The target is a transporting ATPase from Gammaproteobacteria, possibly a single domain of it.

Target sequence (residues written without a prefix): MNLTGRTDAVQAEFEKVEIKPQAVEWILSASCGFRFQVSCDNLSGDREPDRVVFTLKVREQVLRYLVQGMPERTQILSDRLRAYYKIDSLTAVHFPVPS

Starting antibody Fv (heavy chain H:, light chain L:, each numbered sequentially): VH: QVQLQQSGAELMNPGASVKISCKSTGYIFTNNAIEWVKQRPGHGLEWMGEIHAKKGLANHNEKFKGKAIFTADASSNTAYMELSSLTSEDSAVYYCARRRNEPGGPLDYWGQGTLVTVSA VL: DVLMTQTPLSLPVSLGDQASISCRSSQTLDDDDGDNDLEWYLQKPGQSPKLLIYKVSKRASGVPDRVSGSGSGTDFTLKISRVEAEDLGVYYCFQSDVLSDTFGGGTKLEIK

This is the structural model for those sequences.
């Protein structure tokens, strides 16, 4: 159990329910040219090193959406936002590896 | 008629590199990702990764990062996989497959497979 | 990664029998809208794999009604109501989750 009282099972459940929504958030933020940082607020406390690991997992999901296709509403909104903010396409450079 | 045609069998020396092609016909190549799947003799299927032909973006199964490189050439409707530093563990049939263009889409069309044999 | 465990590894049958193949995931597959990204593929001897079932229960084009899929959560099943010679081969389940795509180990359907 971690310092927040969370087990590995609870951490896995957080990631299961949060990775896809946060990947959508990142895609939409990038569609506006904005920076994005993952939210770990539901996992608050002493898991600061895990933010980098979680960001990498969310990034992997973003790249899968870009390669395989994203949810229809996300694609529509991304297209409209990119047109407004003058971003032609989203590529890996819009989703930097965390440092 | 959607068809994925792979390059022919390869007999390779240990330590060499090999590049396998997967040519697509019968659909708009740039609309879909191409998946790569490994099957060792007497073993099951193993997902290696994918590439989107238009976007040039690739995802890897972590196990194959550093082993496999995926590329695509939209002008020839061909995806490629390059395997480096070959060992006997790389002796397998390698399939390409098209992923249907939707989130979590299935592998709806498959190439015929390419046998790679790495001599001892 | 999500581990996909298939049972049995080998399933000998007589033609006309019902066959049932199990696939179990090491974690619950995504079901935000009640759909799981779980598929079944058949590889006949000497052939490439062929898509049979996607989204747990939807049959791909050309797949006969006697082939059906079901399941949810961690437990998924492929059933063939009356096995024919064209059904013989190795069946693989496959999941496409955010973490990694993984195949099950395979179930060989063969004549006893």
């Amino acid at each position: 159990m971690n310092l927040t009282g969370r087990t590995d099972a609870v951490q896995a459940e957080f990631e299961k329910v949060e990775i896809k929504p946060q990947a959508v958030e990142w895609i939409l933020s990038a569609s506006c040219g904005f920076r994005f940082q993952v939210s770990c607020d539901n996992l608050s406390g002493d898991r600061e090193p895990d933010r980098v690991v979680f960001t990498l997992k969310v990034r992997e999901q973003v790249l899968r959406y870009l390669v395989q296709g994203m949810p229809e509403r996300t694609q529509i909104l991304s297209d409209r936002l990119r047109a407004y903010y003058k971003i032609d396409s989203l590529t890996a450079v819009h989703f930097p590896v965390p440092s | 008629q959607v068809q994925l045609q792979q390059s022919g069998a390869e007999l390779m020396n240990p330590g060499a590199s090999v590049k396998i092609s997967c040519k697509s016909t019968g659909y708009i190549f740039t609309n879909n990702a191409i998946e790569w799947v490994k099957q060792r003799p007497g073993h099951g299927l193993e997902w290696m990764g994918e590439i989107h032909a238009k976007k040039g973006l690739a995802n890897h199964n972590e196990k194959f990062k550093g082993k496999a490189i995926f590329t695509a050439d939209a002008s020839s409707n061909t995806a490629y996989m390059e395997l480096s530093s070959l060992t006997s563990e790389d002796s397998a049939v390698y399939y390409c497959a098209r992923r249907r263009n939707e989130p979590g889409g299935p592998l709806d069309y498959w190439g015929q497979g390419t046998l790679v044999t790495v001599s001892a | 990664d999500v581990l996909m465990t298939q049972t049995p590894l080998s399933l000998p049958v007589s033609l006309g029998d019902q066959a049932s193949i199990s696939c179990r995931s090491s974690q619950t597959l995504d079901d935000d809208d009640g759909d799981n990204d779980l598929e079944w593929y058949l590889q006949k001897p000497g052939q490439s794999p062929k898509l049979l079932i996607y989204k747990v229960s939807k049959r791909a084009s050309g797949v006969p009604d006697r082939v059906s899929g079901s399941g949810s959560g961690t437990d998924f099943t492929l059933k063939i109501s009356r096995v024919e010679a064209e059904d013989l081969g190795v069946y693989y389940c496959f999941q496409s989750d955010v973490l990694s795509d993984t195949f099950g180990g395979g179930t060989k359907l063969e004549i006893k």

Every structure here is computed, and every verdict on binding rests on a predicted interface rather than a measurement.

## Round 1: H:R99T + L:L29E

These mutations remove a positive charge from CDR-H3 and replace a hydrophobic CDR-L1 residue with an acid. The starting design, our first baseline, cannot be placed reliably on the target, so neither old residue has known contacts.

For the binder carrying both, predicted association with the target is disfavored relative to the baseline, and the pair is dropped. The variant has no dependable pose either, which leaves the result unexplained.

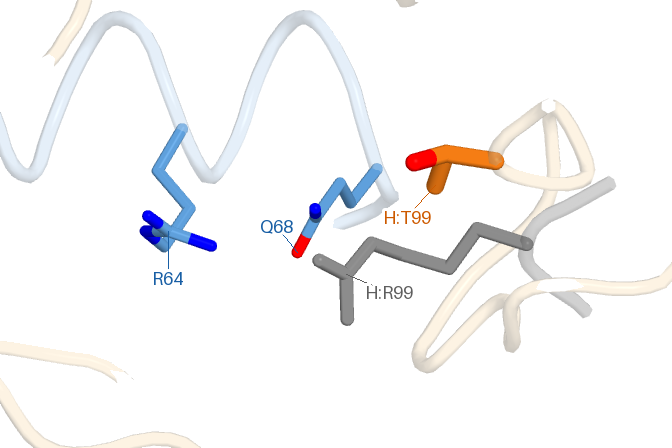
The site of H:R99T near target R64 and Q68, with the old side chain in gray, the new one in orange and target residues in blue. Each close-up shows one of several predicted models, with close polar atoms joined by dashes; the text counts only contacts that most of the models share.

## Round 2: L:L99V

This CDR-L3 mutation swaps leucine for a shorter, branched hydrophobe. With the baseline still unplaced, the leucine has no assigned partners.

The variant brings no predicted gain or loss, so leucine stays. Valine is modelled against target E60 and R64, probably using the nonpolar stems of those side chains, but this confers no evident advantage.

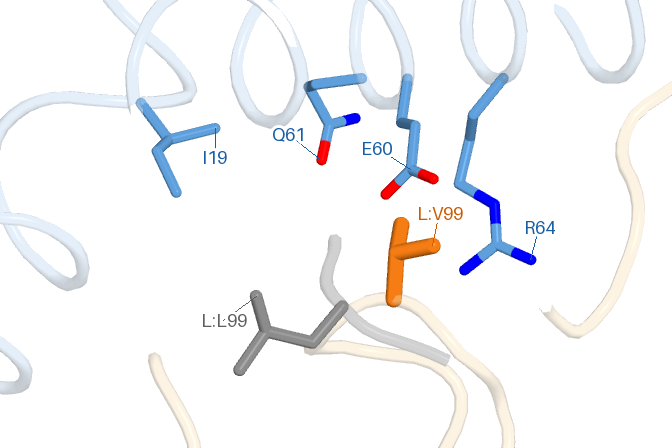
L:L99V with target I19, E60, Q61 and R64.

## Round 3: L:D32Y

L:D32 lies in a run of aspartates in CDR-L1, and its contacts are likewise unknown. Tyrosine removes a charge and adds an aromatic ring.

With L:D32Y, the binder is predicted to bind better, and this becomes the baseline. The tyrosine rests against target K20, P21 and V24. A ring can cover proline, valine and a lysine's carbon chain as aspartate cannot, which plausibly helps the binder settle into a defined pose.

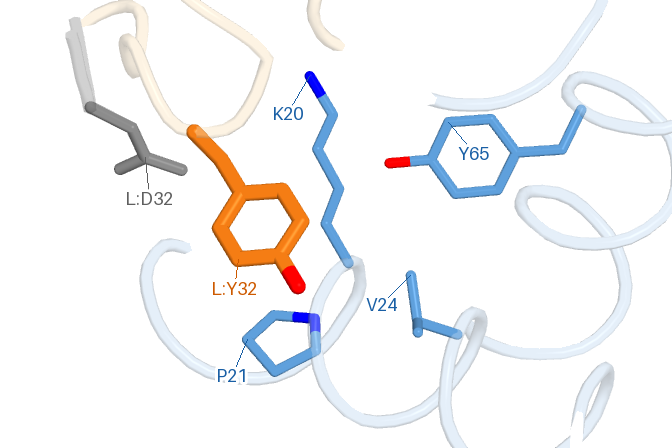
L:D32Y with target K20, P21, V24 and Y65.

## Round 4: L:S96T

L:S96, in CDR-L3, has a backbone hydrogen bond with target R64. Threonine retains the hydroxyl and adds a methyl group.

Set against the baseline, the variant's computed binding is judged equivalent, and serine is retained. Threonine makes no lasting contact. L:D30 loses its salt bridge to target K20 and L:Y32 leaves V24, while L:D31 takes over the bridge, H:A33 meets V67 and H:N59 meets R64. These exchanges appear to cancel.

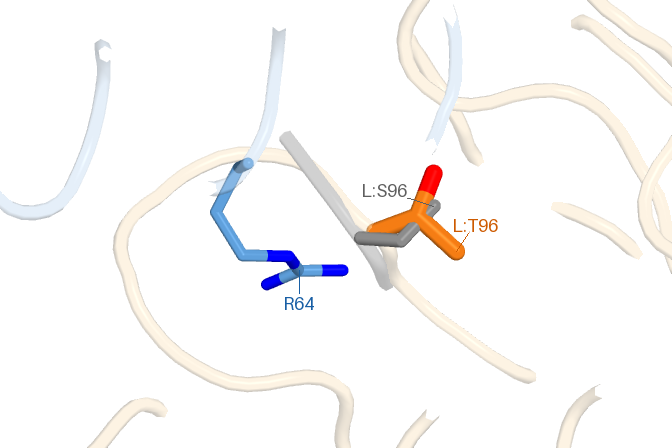
L:S96T with target R64.

## Round 5: H:E102Q + H:G104M

Both CDR-H3 residues only graze target Q68. One mutation neutralizes an acid, and the other puts a long side chain on a glycine.

Together they are predicted to make a looser binder, and neither is kept. The model no longer finds a reliable pose. Methionine may crowd the loop or restrict a turn that needs glycine, but the lost charge could also be responsible.

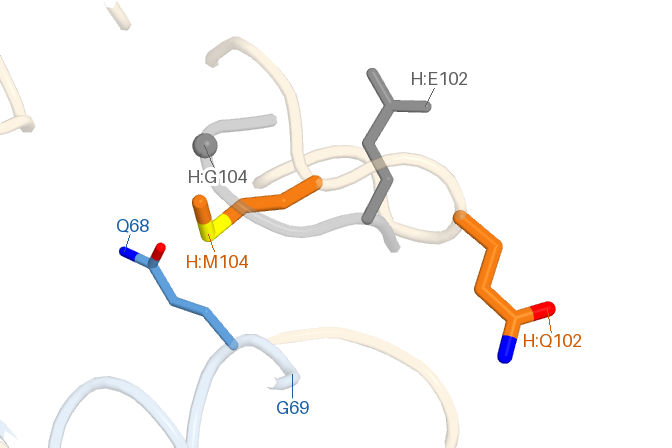
H:E102Q + H:G104M, with the variant laid onto the earlier design's pose beside target Q68 and G69.

## Round 6: L:S96F

The serine whose backbone bonds to target R64 now becomes a large aromatic residue.

This variant is predicted to lower affinity sharply and is discarded. It cannot be docked with confidence. Since threonine is tolerated here despite losing the same hydrogen bond, the likelier problem is bulk: a phenyl ring may not fit without displacing CDR-L3.

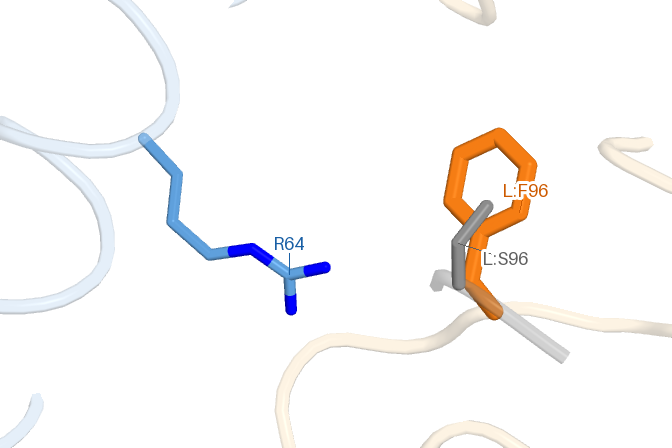
L:S96F with target R64.

## Round 7: H:G56D + H:L57I

In CDR-H2, H:G56 has no consistent partner and H:L57 lies against target L66. The mutations add an acid and move the leucine's branch point closer to the backbone.

For the binder carrying this pair, predicted association is favored over the baseline, and both go forward. H:D56 stays clear of the target, while H:I57 spreads across L63, L66 and V67. Better coverage of this hydrophobic helix face is the likely benefit, although the aspartate may contribute indirectly. The gain comes despite losing the L:S96 bond to R64.

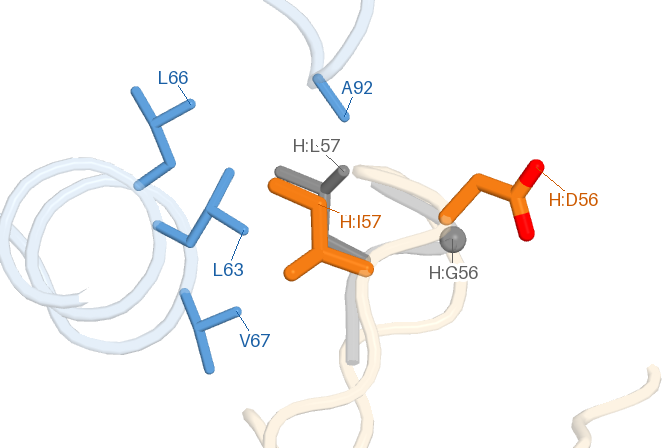
H:G56D + H:L57I with target L63, L66, V67 and A92.

## Round 8: L:D30P

L:D30, in CDR-L1, leans on target K20 and forms a salt bridge with it. Proline removes the charge and stiffens the backbone.

The variant is predicted to bind worse, so it is dropped. Proline merely brushes K16 and K20. L:D33 also loses its salt bridge to K20 and its hydrogen bond to Y65, and H:N59 leaves L63. New packing of H:K55 on L66 and L:D33 on P71 does not compensate. The proline probably reshapes the loop and deprives K20 of acidic partners.

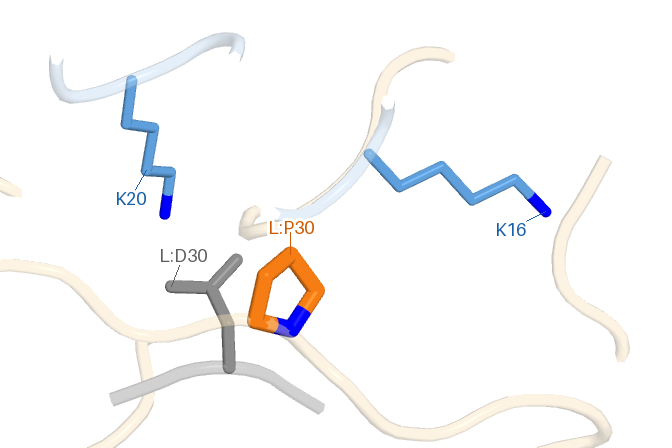
L:D30P with target K16 and K20.

## Round 9: H:H52S + H:R100A

H:H52, in CDR-H2, touches target V67, while H:R100, in CDR-H3, has no stable contact. Both side chains are made smaller.

With these mutations, the binder ends up with better predicted binding and becomes the baseline. Serine still touches V67, and alanine stays essentially off the target. H:G104 gains a backbone-to-backbone hydrogen bond with Q68, L:D33 reaches P71, and L:S96 recovers its bond to R64.

H:R99 also moves away from the like-charged R64, though H:E50 loses a salt bridge to that arginine and H:K55 loses a bond to the L66 backbone. Trimming may let the loops seat more comfortably, but neither mutation can be credited alone.

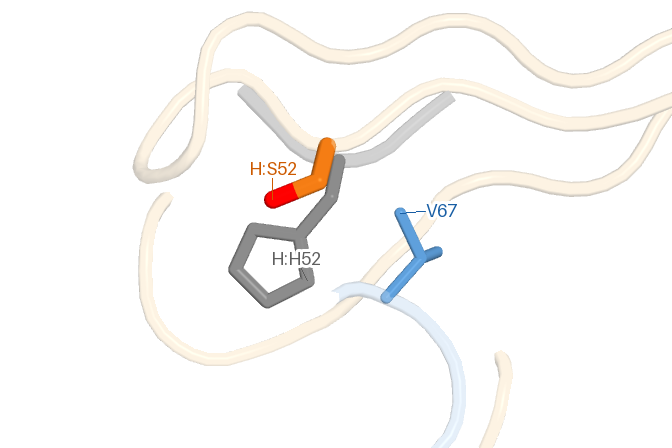
H:H52S with target V67.

## Round 10: H:P106Q + L:V56A

Neither H:P106 in CDR-H3 nor L:V56 in CDR-L2 holds a contact with the target. The mutations release a proline's backbone constraint and shorten a hydrophobic side chain.

Compared with the baseline, computed binding is judged better, and both are adopted. The new residues do not engage the target either. Elsewhere, H:A33 meets V67, H:I57 reaches A92 and H:K55 bonds to the L90 backbone. The backbone-to-backbone bond between H:G104 and Q68 is lost, as are the contacts of L:L99 with R64 and L:D101 with Q68. The effect is presumably indirect, through loop positioning.

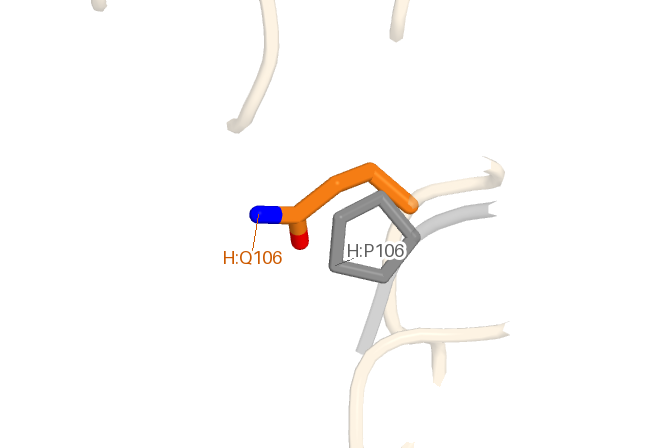
H:P106Q, with no target residue close enough to be drawn.

## Round 11: L:S100Q

L:S100, in CDR-L3, sits at the edge of contact with target R64. Glutamine offers a longer polar side chain.

The mutation is expected to make the binder neither tighter nor looser, and it is not kept. Glutamine still only skims R64. L:D33 gains Y65, while H:N59 slips off R64 and L:L99 off K57. The extra reach apparently finds nothing useful.

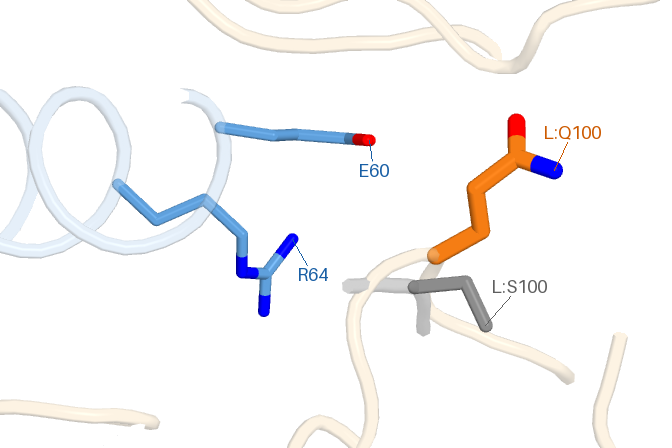
L:S100Q with target E60 and R64.

## Round 12: H:A100N + H:G104D

In the current baseline, H:A100 lightly touches target Q68 and the H:G104 backbone hydrogen-bonds to it. Both CDR-H3 positions receive larger, polar side chains.

The pair is predicted to lower affinity greatly, and the baseline stands. Asparagine has no steady partner, and aspartate keeps only a faint contact with Q68. H:A33 loses V67, and H:K55 loses its bonds to S89 and L90. As in round 5, replacing H:G104 accompanies a decline, suggesting that the loop needs glycine, though each test includes a second mutation.

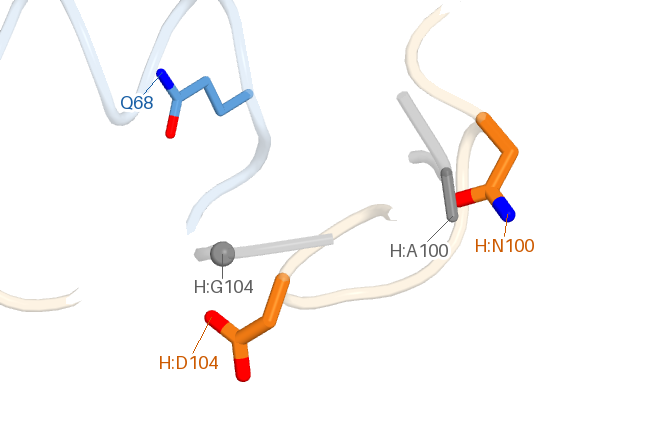
H:A100N + H:G104D with target Q68.

## Round 13: H:S52Y

H:S52 sits against target V67. Tyrosine puts a ring back at this CDR-H2 position, larger than the original histidine's.

For this binder, predicted association is strongly disfavored, so serine stays. Tyrosine touches L66 as well as V67, and L:Y32 reaches P71. However, H:A33 loses V67, H:E50 loses its packing and hydrogen bond with Q68, and H:E62 approaches the like-charged E60. The ring probably wedges its neighbors away from the helix, costing more than it adds.

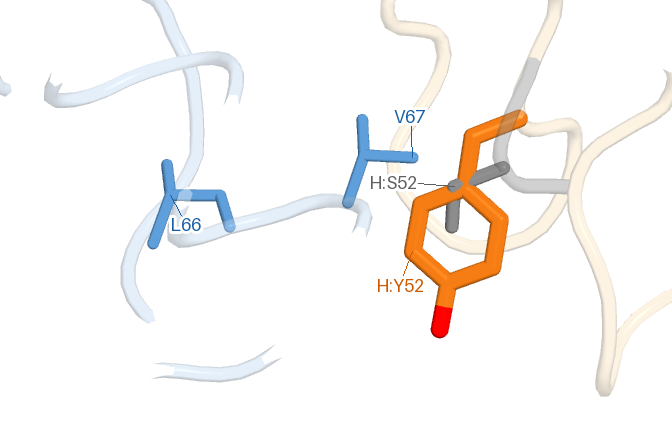
H:S52Y with target L66 and V67.

## Round 14: H:A33W + H:N59T

H:A33, in CDR-H1, contacts target V67. H:N59, in CDR-H2, lies against L63 and R64 and hydrogen-bonds to the L63 backbone. The first becomes much larger and the second shorter.

The variant is predicted to bind far worse and is dropped. The pose shifts, and neither new residue holds on to the target. H:E50 leaves V67 and Q68, and H:K55 loses S89. Tryptophan may overfill the space beside V67, and threonine may not reach the helix backbone; their effects cannot be separated.

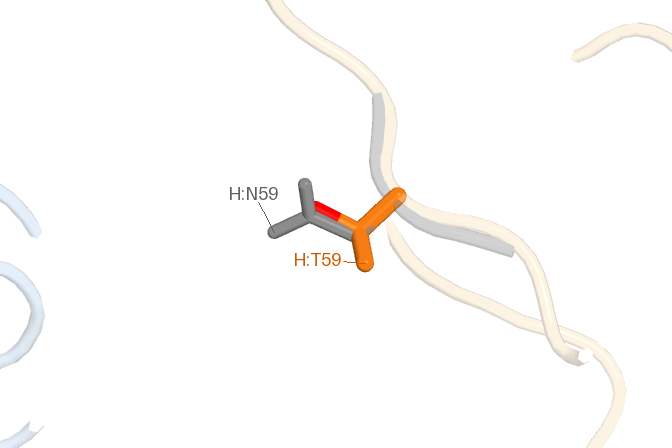
H:N59T, with the old binder laid onto the new pose and no target residue close enough to be drawn.

## Round 15: H:S52A + H:N101Y

H:S52 contacts target V67, and H:N101, in CDR-H3, just reaches Q68 and G69. The mutations remove a hydroxyl and add an aromatic ring, respectively.

With this pair, the binder ends up with worse predicted binding, and the baseline is unchanged. Alanine keeps V67 and tyrosine lies more fully against Q68 and G69, but H:I57 loses A92. These contacts do not clearly explain the decline, and either mutation could be its cause.

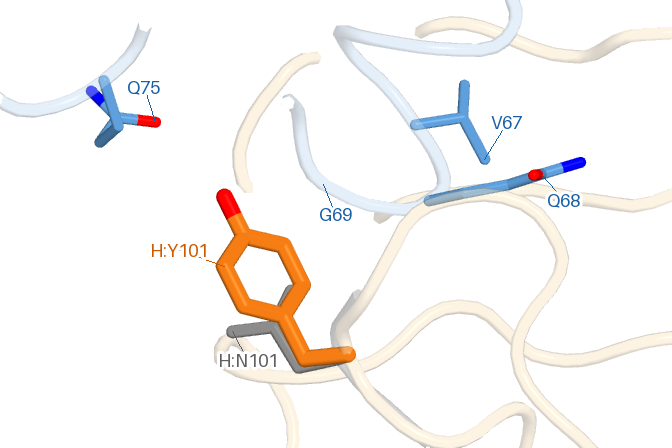
H:N101Y with target V67, Q68, G69 and Q75.

## The resulting design

The best design is the round 10 baseline, carrying L:D32Y + H:G56D + H:L57I + H:H52S + H:R100A + H:P106Q + L:V56A. It is predicted to bind far better than the start, with a confidently modelled interface.

Its sequence: VH: QVQLQQSGAELMNPGASVKISCKSTGYIFTNNAIEWVKQRPGHGLEWMGEISAKKDIANHNEKFKGKAIFTADASSNTAYMELSSLTSEDSAVYYCARRANEPGGQLDYWGQGTLVTVSA VL: DVLMTQTPLSLPVSLGDQASISCRSSQTLDDYDGDNDLEWYLQKPGQSPKLLIYKASKRASGVPDRVSGSGSGTDFTLKISRVEAEDLGVYYCFQSDVLSDTFGGGTKLEIK

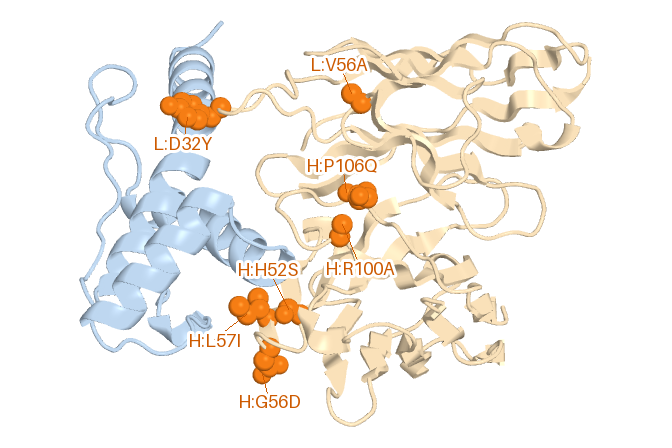
The whole complex, with the target in pale blue, the binder in pale orange and side chains that differ from the start as orange spheres.

## What the target favors

The predictions favor close coverage of the target helix from E60 to Q68. Its hydrophobic face suits a branched aliphatic residue at H:57, where isoleucine covers L63, L66, V67 and nearby A92. Small residues at H:33 and H:52 flank V67. Polar side chains anchor the edges: H:N59 bonds to the L63 backbone, H:E50 to Q68, and H:K55 to S89 and the L90 backbone.

CDR-H3 holds Q68 through the backbones of H:E102 and H:G104, while H:P103 lies across Y65, G69, M70 and P71. In CDR-L3, hydrophobic L:V98 and L:L99 cover I19, with the leucine extending to K57, E60 and Q61.

Opposite charges complete the modelled interface: L:D97 with K20, L:D101 with R64, and framework H:K65 with E60. H:R99 again sits near the like-charged R64, but it also touches Q68, and its only replacement, part of a pair, fares worse. L:Y32 helps when introduced, although it is not among the final contacts.

The predictions argue against large aromatics at H:52 and L:96, and against proline at L:30. With less certainty, because the mutations come in pairs, they also discourage enlarging H:A33 or replacing H:N59 or H:G104. Added bulk is disfavored where it displaces the contacts around V67 and Q68.